# Reading a protein surface: a binder against 6-pyruvoyl tetrahydrobiopterin synthase

A tyrosine on a strand is the most distinctive residue of this target site. Its side chain offers a flat aromatic ring and a polar hydroxyl, so it can meet greasy or polar partners. Lysines sit near it in sequence, and a loop with both nonpolar and polar residues lies close by. What should a binder place against such a mixture?

The target is 6-pyruvoyl tetrahydrobiopterin synthase from Thermoprotei, possibly one domain of it. The binder is a minibinder of 84 residues. Both the structures and the effects on binding described here are computed estimates, and no experiment has tested them.

Target sequence: MKVCVERCFNAAHYMPVRGEVLLHGHTYKLVACVEGDVGKDSMVIDFLVLKDVVEEVIKQFDYSLIIPRRDLGKVSIKGPFKVKYAVVDGEWASTEVLASTICGLVKERLKGVKGVYVRLYETYDSFVECEC

Starting binder sequence: GRVPVDPLLAFAGVAEQMPPAAFDRAYAKYQHEAQDMIIDGEFDPNDPETQRARAAALRKVRSAGDPDGVRFINLFFEELKRQQ

Modelled complex:
Amino acid sequence: MKVCVERCFNAAHYMPVRGEVLLHGHTYKLVACVEGDVGKDSMVIDFLVLKDVVEEVIKQFDYSLIIPRRDLGKVSIKGPFKVKYAVVDGEWASTEVLASTICGLVKERLKGVKGVYVRLYETYDSFVECEC
Amino acid sequence: GRVPVDPLLAFAGVAEQMPPAAFDRAYAKYQHEAQDMIIDGEFDPNDPETQRARAAALRKVRSAGDPDGVRFINLFFEELKRQQ
């Protein structure tokens, strides 16, 4: 049995687009699920608990520039605005890397959970799935 | 006078000077208050507005009892100074 919640967040990143490295943004849609057996309380997990964990995780990425760790110090942004960034491990902050990172962050916060499933839409019709 | 600064490079410099977990926690809590020290993308360590923003950030961190937050705010101020 899977219990799932959905949330959107907005972030920018850069990676090759048709042969060129371009800075651009997405409205990501996250579907995060916990798999387990229905307990004595007739639940796998409380929806409100799962929602709170997902909100805490996506807050790190919402309204941020997502940067591969090796590129810290290589990106310069100046202007009359505040800058927020989020770090991931990988050559690019691809949807695959972000989905894997989010999966791990959700699982870490759910202590003793056997499995977490993530579907991350980069656009309305394109997504990545991962399990951790 | 005020000189244009790069907050992203300053945060990267702070990250190099703090334990990773301490930096991540302080950044998540205080990065907005830290950036109040920058006025329209510019920084002057002697500007009264910048000093008021620094004092306000430190007051918030101290009321929370967060020594990593104090270190984070002070290191960010120093990193902005290095860009002068």

The tyrosine is Y85. Around it are the lysines K82 and K84 and the loop residues L72, G73, V75 and S76. Each step below edits the best design so far, and an edit is kept only if it is predicted to bind better.

## Helix 1 and helix 2 of the binder

Q: The starting binder has no reliably modeled position on the target, so what its residues touch is unknown. Step 1 makes L8F + A12I on helix 1 and F23L on helix 2. What does reshaping these nonpolar side chains do?

A: The combination is expected to hurt, and the starting design stays. The new pose is also uncertain, so no contact explains the result, and the three edits cannot be separated.

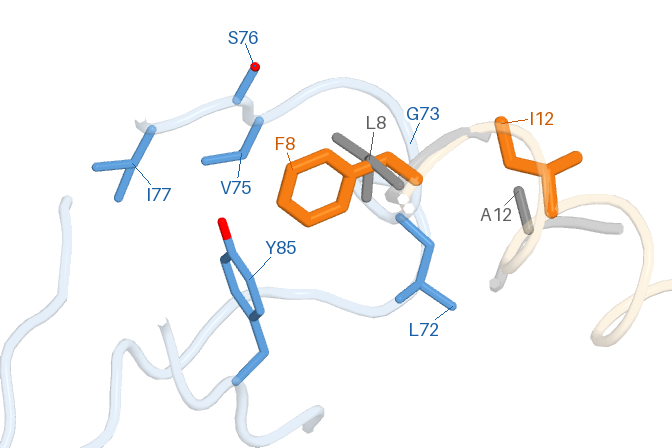
L8F and A12I, with old side chains in gray, new ones in orange and target residues L72, G73, V75, S76, I77 and Y85 in blue; the old binder is laid onto the new pose. In every panel, a dashed line is a polar contact in that particular model; some don't hold up in repeat predictions, and the text doesn't count them.

Q: Step 2 makes H32L on helix 2, trading a polar ring for a nonpolar chain. The contacts of H32 are still unknown. Does the trade pay?

A: It is predicted to bind worse, so H32 stays. The model still places the binder without confidence, which leaves the cause open.

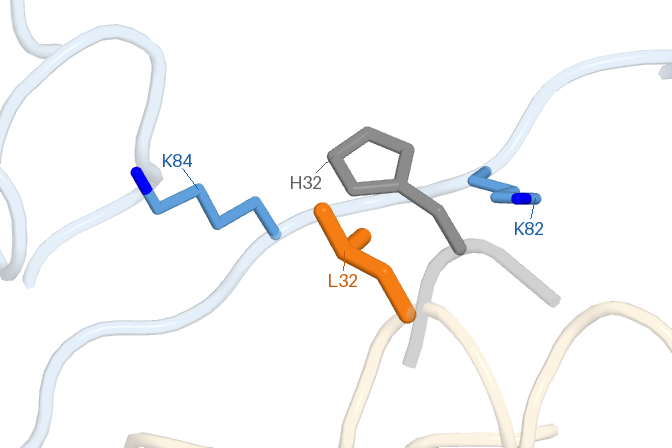
H32L near target residues K82 and K84.

Q: Step 3 joins L8V + F11I on helix 1 with Y27F on helix 2. Two side chains shrink and one loses a hydroxyl, again with no dependable starting contacts. Better or worse?

A: Together they are computed to be unfavorable, and none is kept. Without a trustworthy pose, the loss cannot be assigned to any one of them.

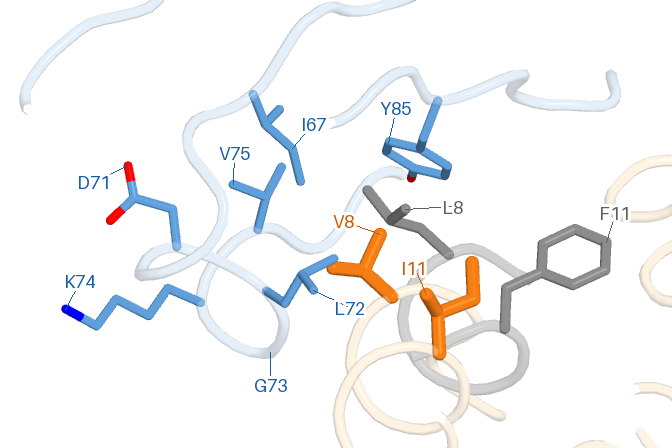
L8V and F11I near target residues I67, D71, L72, G73, K74, V75 and Y85.

Q: Step 4 makes D6M in the loop before helix 1, F11M on helix 1 and Q31R on helix 2. A negative charge goes and a positive one arrives. With the old contacts unresolved, what would you guess?

A: This set is predicted to impair binding, and the best design so far is unchanged. Adding positive charge near a lysine-bearing surface could be part of the reason, but the uncertain pose cannot confirm it.

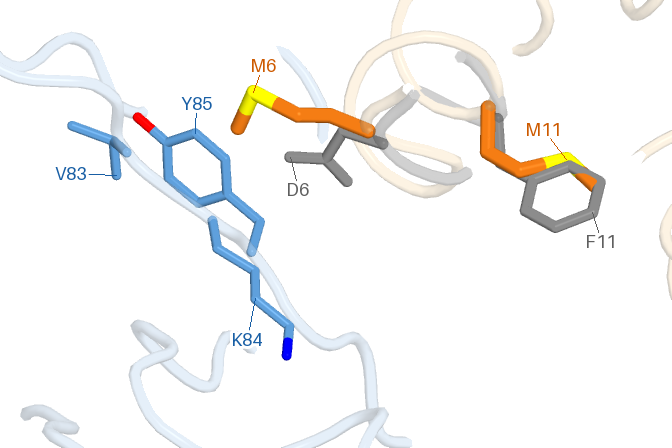
D6M and F11M near target residues V83, K84 and Y85, with the old binder laid onto the new pose.

Q: Step 5 makes Y27L + M37L on helix 2 and V61A on helix 3. What the old residues touched is unknown. Can three nonpolar replacements shift the prediction?

A: Yes: a large predicted gain, and all three edits are carried forward. L27 now packs against the target's Y85, while L37 and A61 make no steady target contact. Nonpolar contact at Y85 may contribute, but the edits came together, so none earns the credit alone.

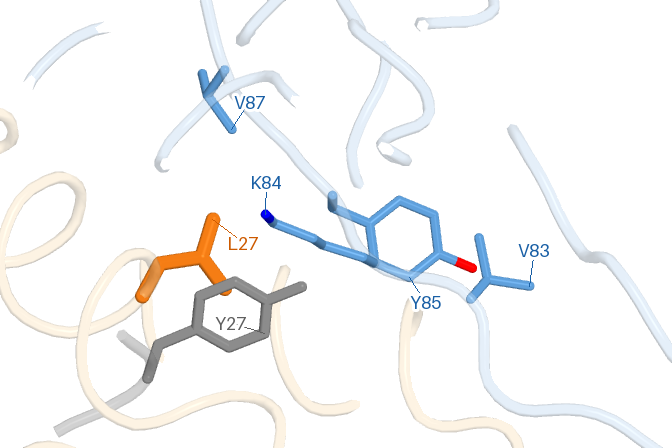
Y27L near target residues V83, K84, Y85 and V87.

## The loop around L72 and the strand at Y85

Q: F23 on helix 2 lightly touches R69, L72 and V87 of the target. Step 6 makes F23W. Does a larger aromatic side chain serve better?

A: It is expected to hurt, so F23 stays. W23 rests more fully on L72 and V87, and L8 gains contact with I67, but L27 loses Y85. The bulk of tryptophan may fit poorly here, though the contacts alone do not settle it.

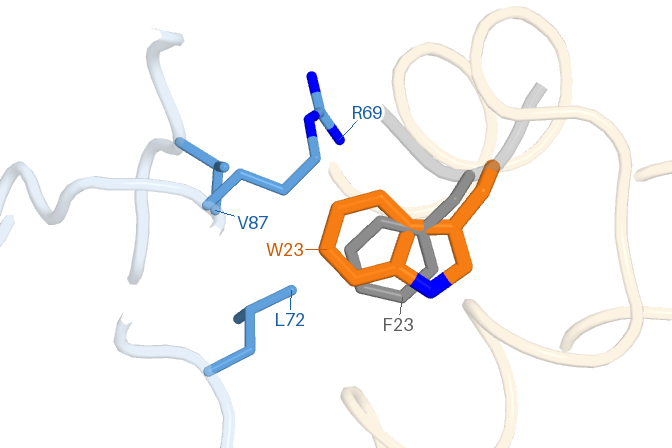
F23W near target residues R69, L72 and V87.

Q: L8 on helix 1 packs against L72, V75 and Y85. Step 7 makes L8R, bringing length and positive charge. How does the loop receive it?

A: With a large predicted loss; L8 remains. R8 hydrogen-bonds to S76 and packs on G73 and S76, but the contacts with L72, V75 and Y85 disappear. D6 also loses its hydrogen bond to S76, F11 its packing on Y85, and H32 its backbone hydrogen bond to K82. The new polar contact probably does not repay what is given up.

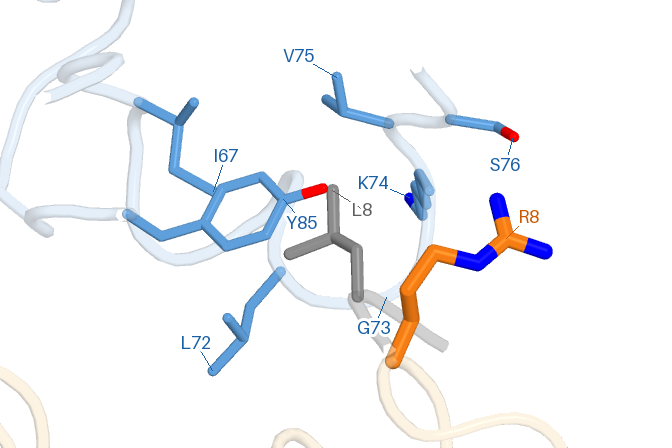
L8R near target residues I67, L72, G73, K74, V75, S76 and Y85.

Q: L27, within helix 2, packs on Y85. Step 8 makes L27P, another nonpolar residue but one with a rigid backbone. Is nonpolar character enough?

A: L27P is predicted to bind far worse, and the best design so far keeps L27. The binder no longer has a dependable pose. Proline commonly disrupts the middle of a helix, which is a likely reason.

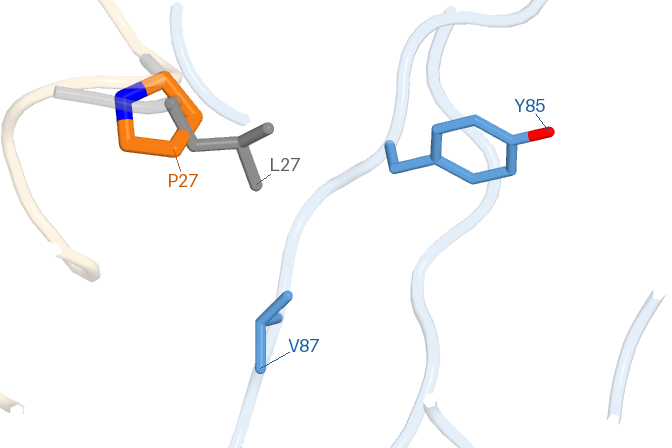
L27P near target residues Y85 and V87.

Q: D6, in the loop before helix 1, makes a hydrogen bond to the target's S76. Step 9 makes D6F. Can an aromatic ring take over?

A: The edit is computed to be strongly unfavorable, so D6 stays. F6 only grazes S76 and K78. Its side chain cannot form the hydrogen bond that aspartate makes, which plausibly accounts for much of the loss.

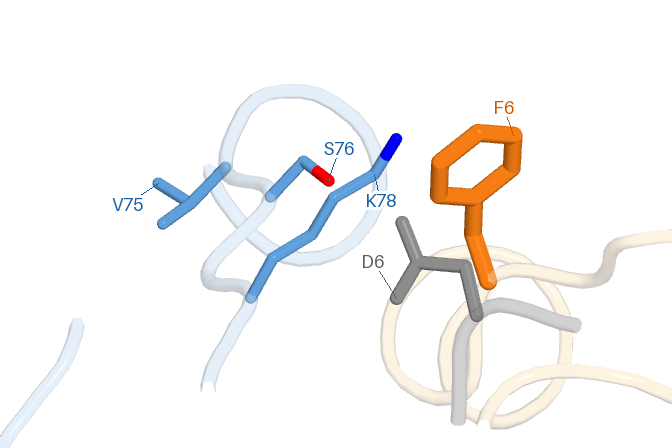
D6F near target residues V75, S76 and K78.

Q: F11 on helix 1 packs on Y85. Step 10 makes F11I, which stays nonpolar but gives up the ring. Does Y85 mind?

A: Binding is predicted to be worse, and F11 is retained. I11 still packs on Y85, so the list of contacts hides the difference. A smaller, non-aromatic side chain may simply be a weaker partner for the tyrosine.

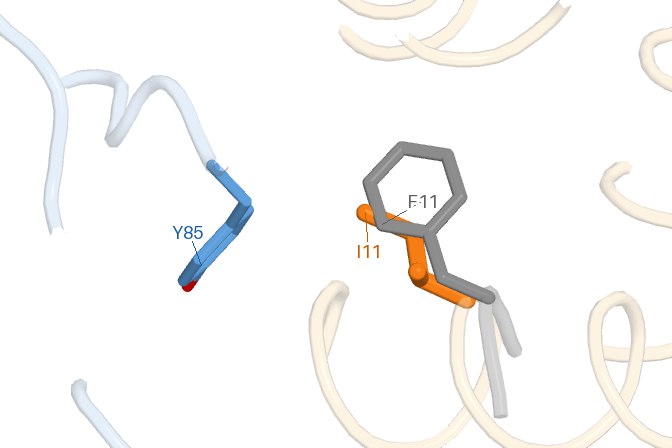
F11I near target residue Y85.

Q: Back to L8, which packs on L72, V75 and Y85. Step 11 makes L8M, exchanging a branched side chain for a longer, unbranched one. What changes?

A: L8M is predicted to improve binding, and M8 enters the best design so far. It keeps all three contacts and adds I67 and G73. Methionine's length and flexibility may let it cover more of this surface.

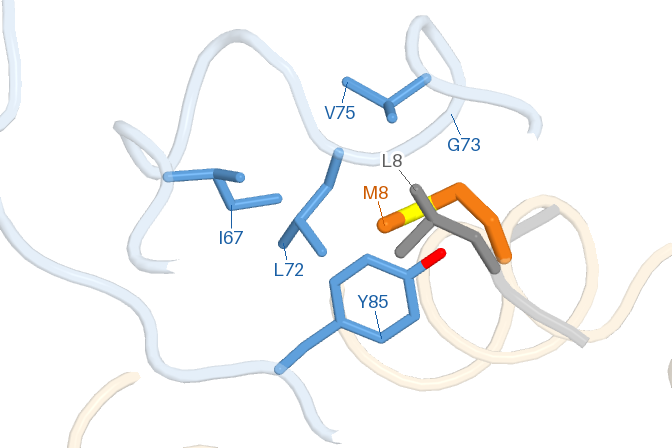
L8M near target residues I67, L72, G73, V75 and Y85.

## The K82 edge and the neighboring loop

Q: H32 on helix 2 meets the target's K82 in three ways: a backbone hydrogen bond, a side-chain hydrogen bond and packing. Step 12 makes H32L, the edit from step 2 in a changed design. What now?

A: This time it is expected to help, and L32 is carried forward. The backbone hydrogen bond and the packing on K82 persist, the side-chain hydrogen bond goes, and L27 loses its contact with Y85. Leucine may suit the nonpolar stretch of the lysine side chain. The reversal since step 2 suggests that the surrounding design matters.

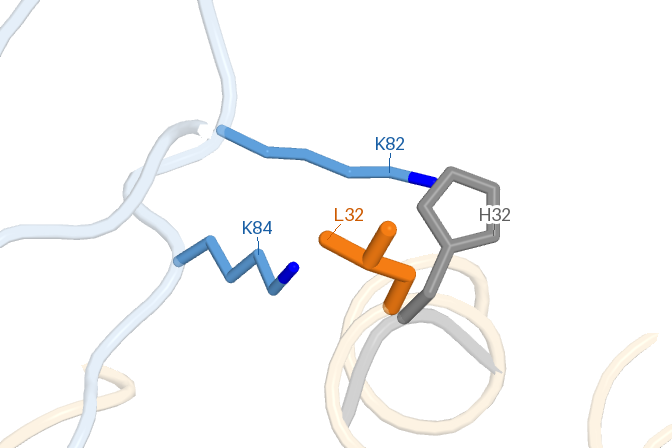
H32L near target residues K82 and K84.

Q: P20, at helix 2, only grazes R69. Step 13 makes P20A. Does this small trim matter?

A: Hardly: the prediction is about the same, and P20 stays. A20 grazes R69 too. So light a contact probably leaves little to gain or lose.

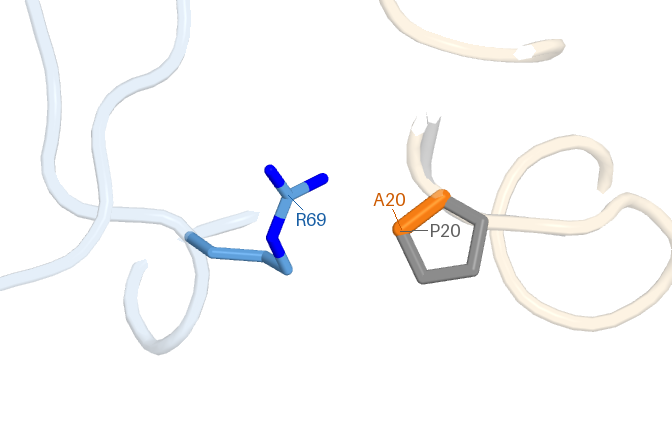
P20A near target residue R69.

Q: M8 now packs on I67, L72, G73, V75 and Y85. Step 14 makes M8E, putting a negative charge at that spot. Will it be tolerated?

A: It is predicted to bind about equally well, so M8 is kept. E8 loses I67 but holds the other four, and its side chain hydrogen-bonds to the backbone of G73, K74 and V75. L27 also regains Y85. The new polar contacts may offset the lost nonpolar one.

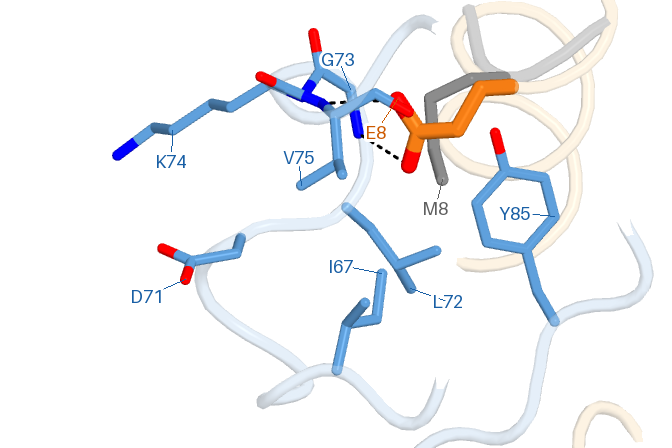
M8E near target residues I67, D71, L72, G73, K74, V75 and Y85.

Q: Step 15 makes M8G on helix 1 with Q35N + D36E on helix 2. M8 has the five contacts just named. Q35 packs on K82 and its side chain hydrogen-bonds to the backbone of V83, while D36 forms a salt bridge with K82. What does the set do?

A: It is computed to be unfavorable, and no edit is kept. G8 merely grazes L72, G73 and Y85; N35 keeps K82 but loses V83; E36 keeps the salt bridge. L32 loses both its contacts with K82, though L27 regains Y85. Glycine's missing side chain could explain part of the loss, but the edits are not isolated.

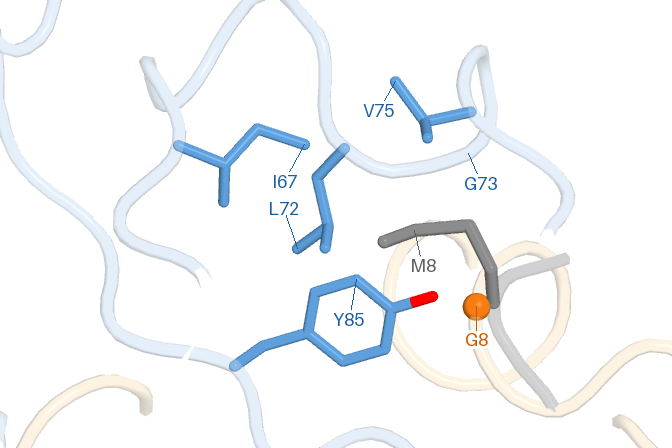
M8G near target residues I67, L72, G73, V75 and Y85.

## The R69, L72 and Q60 side

Q: F23 now packs on L72. Step 16 makes F23L, smaller but still nonpolar. Is the ring needed?

A: Apparently not: no real change is predicted, and F23 stays. L23 only skims R69 and L72, while P20 now packs on R69. That neighboring contact may compensate.

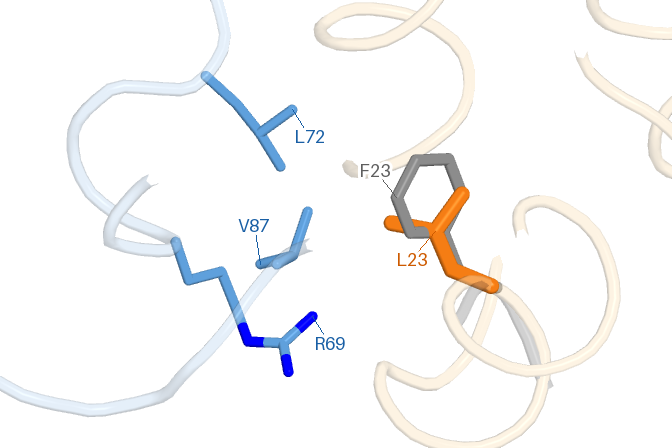
F23L near target residues R69, L72 and V87.

Q: Step 17 makes L9M on helix 1 with F23D + D36E on helix 2. L9 packs on G73, F23 on L72, and D36 has its salt bridge with K82. Where does this lead?

A: To a large predicted loss, so all three old residues remain. M9 barely meets G73, and D23 has no steady target contact. E36 keeps the salt bridge and also packs on K82. A charged residue facing nonpolar L72 is a plausible problem, but the combination does not prove it.

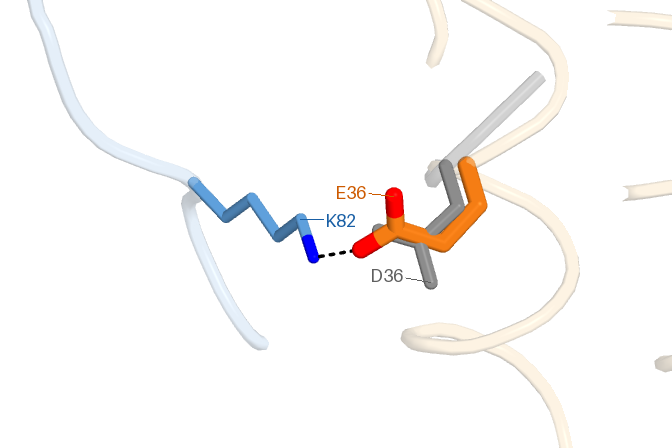
D36E near target residue K82.

Q: A28 on helix 2 packs on the target's Q60. Step 18 makes A28S, adding a small hydroxyl. Does Q60 respond?

A: The predicted effect is negligible, and A28 is retained. S28 still packs on Q60 and shows no new hydrogen bond. The two side chains are close in size, which fits the result.

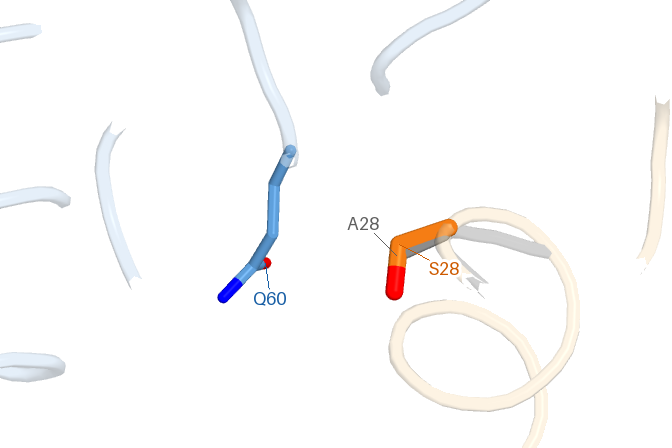
A28S near target residue Q60.

Q: A15 on helix 1 lightly touches L72. Step 19 makes A15Q, a longer polar side chain. Is more reach useful?

A: A15Q is expected to hurt, so A15 stays. Yet Q15 gains a hydrogen bond to R69 and packs on both R69 and L72. These contacts do not explain the loss; crowding by the larger side chain is only a possibility.

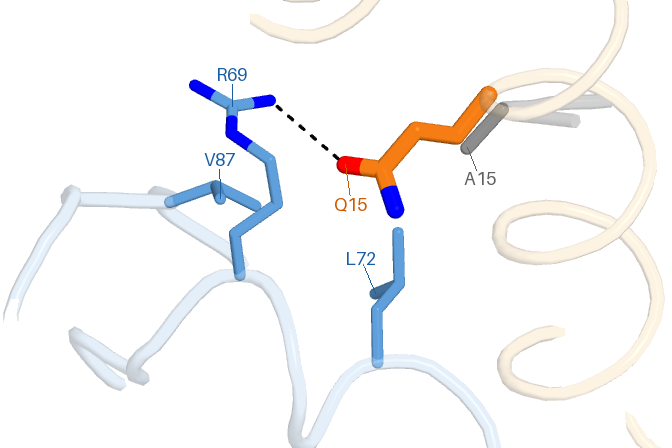
A15Q near target residues R69, L72 and V87.

## What this target wants from a binder

The best design overall is the one reached at step 12. It differs from the start by L8M, Y27L, H32L, M37L and V61A, and it is predicted to bind far better, with a confidently modeled interface.

Final binder sequence: GRVPVDPMLAFAGVAEQMPPAAFDRALAKYQLEAQDLIIDGEFDPNDPETQRARAAALRKARSAGDPDGVRFINLFFEELKRQQ

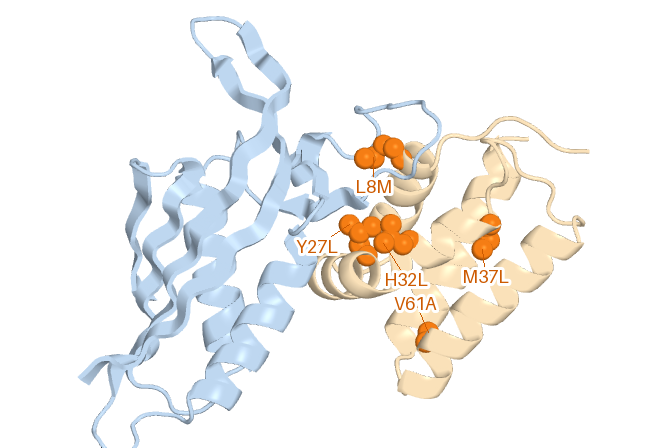
The whole final complex, with the target in pale blue, the binder in pale orange and the side chains that differ from the start as orange spheres.

Around I67, L72, G73, V75 and Y85, the predictions favor a long side chain at binder position 8 that keeps broad contact. Methionine does this, and glutamate is predicted to do about as well by adding hydrogen bonds to the loop backbone. Arginine gives up too much of that contact, so negative charge is not equivalent to positive charge here.

For Y85, they favor phenylalanine over isoleucine at position 11. Position 27 should avoid proline, but the benefit of leucine over tyrosine there was never isolated. For S76, aspartate at position 6 is worth keeping for its hydrogen bond.

Along K82, leucine at position 32 is favored in the later design, though not in the starting one. D36 supplies a salt bridge to K82, and Q35 reaches the backbone of V83. Both look sensible to keep, although neither was tested alone.

Near L72, position 23 accepts phenylalanine or leucine, while tryptophan is disfavored; aspartate looks risky but was tried only in a group. Position 15 favors small alanine over glutamine, even though glutamine makes more contacts. Positions 20 and 28 tolerate the small changes tried. The broader lesson is to match each patch's chemistry without assuming that an extra contact means better predicted binding.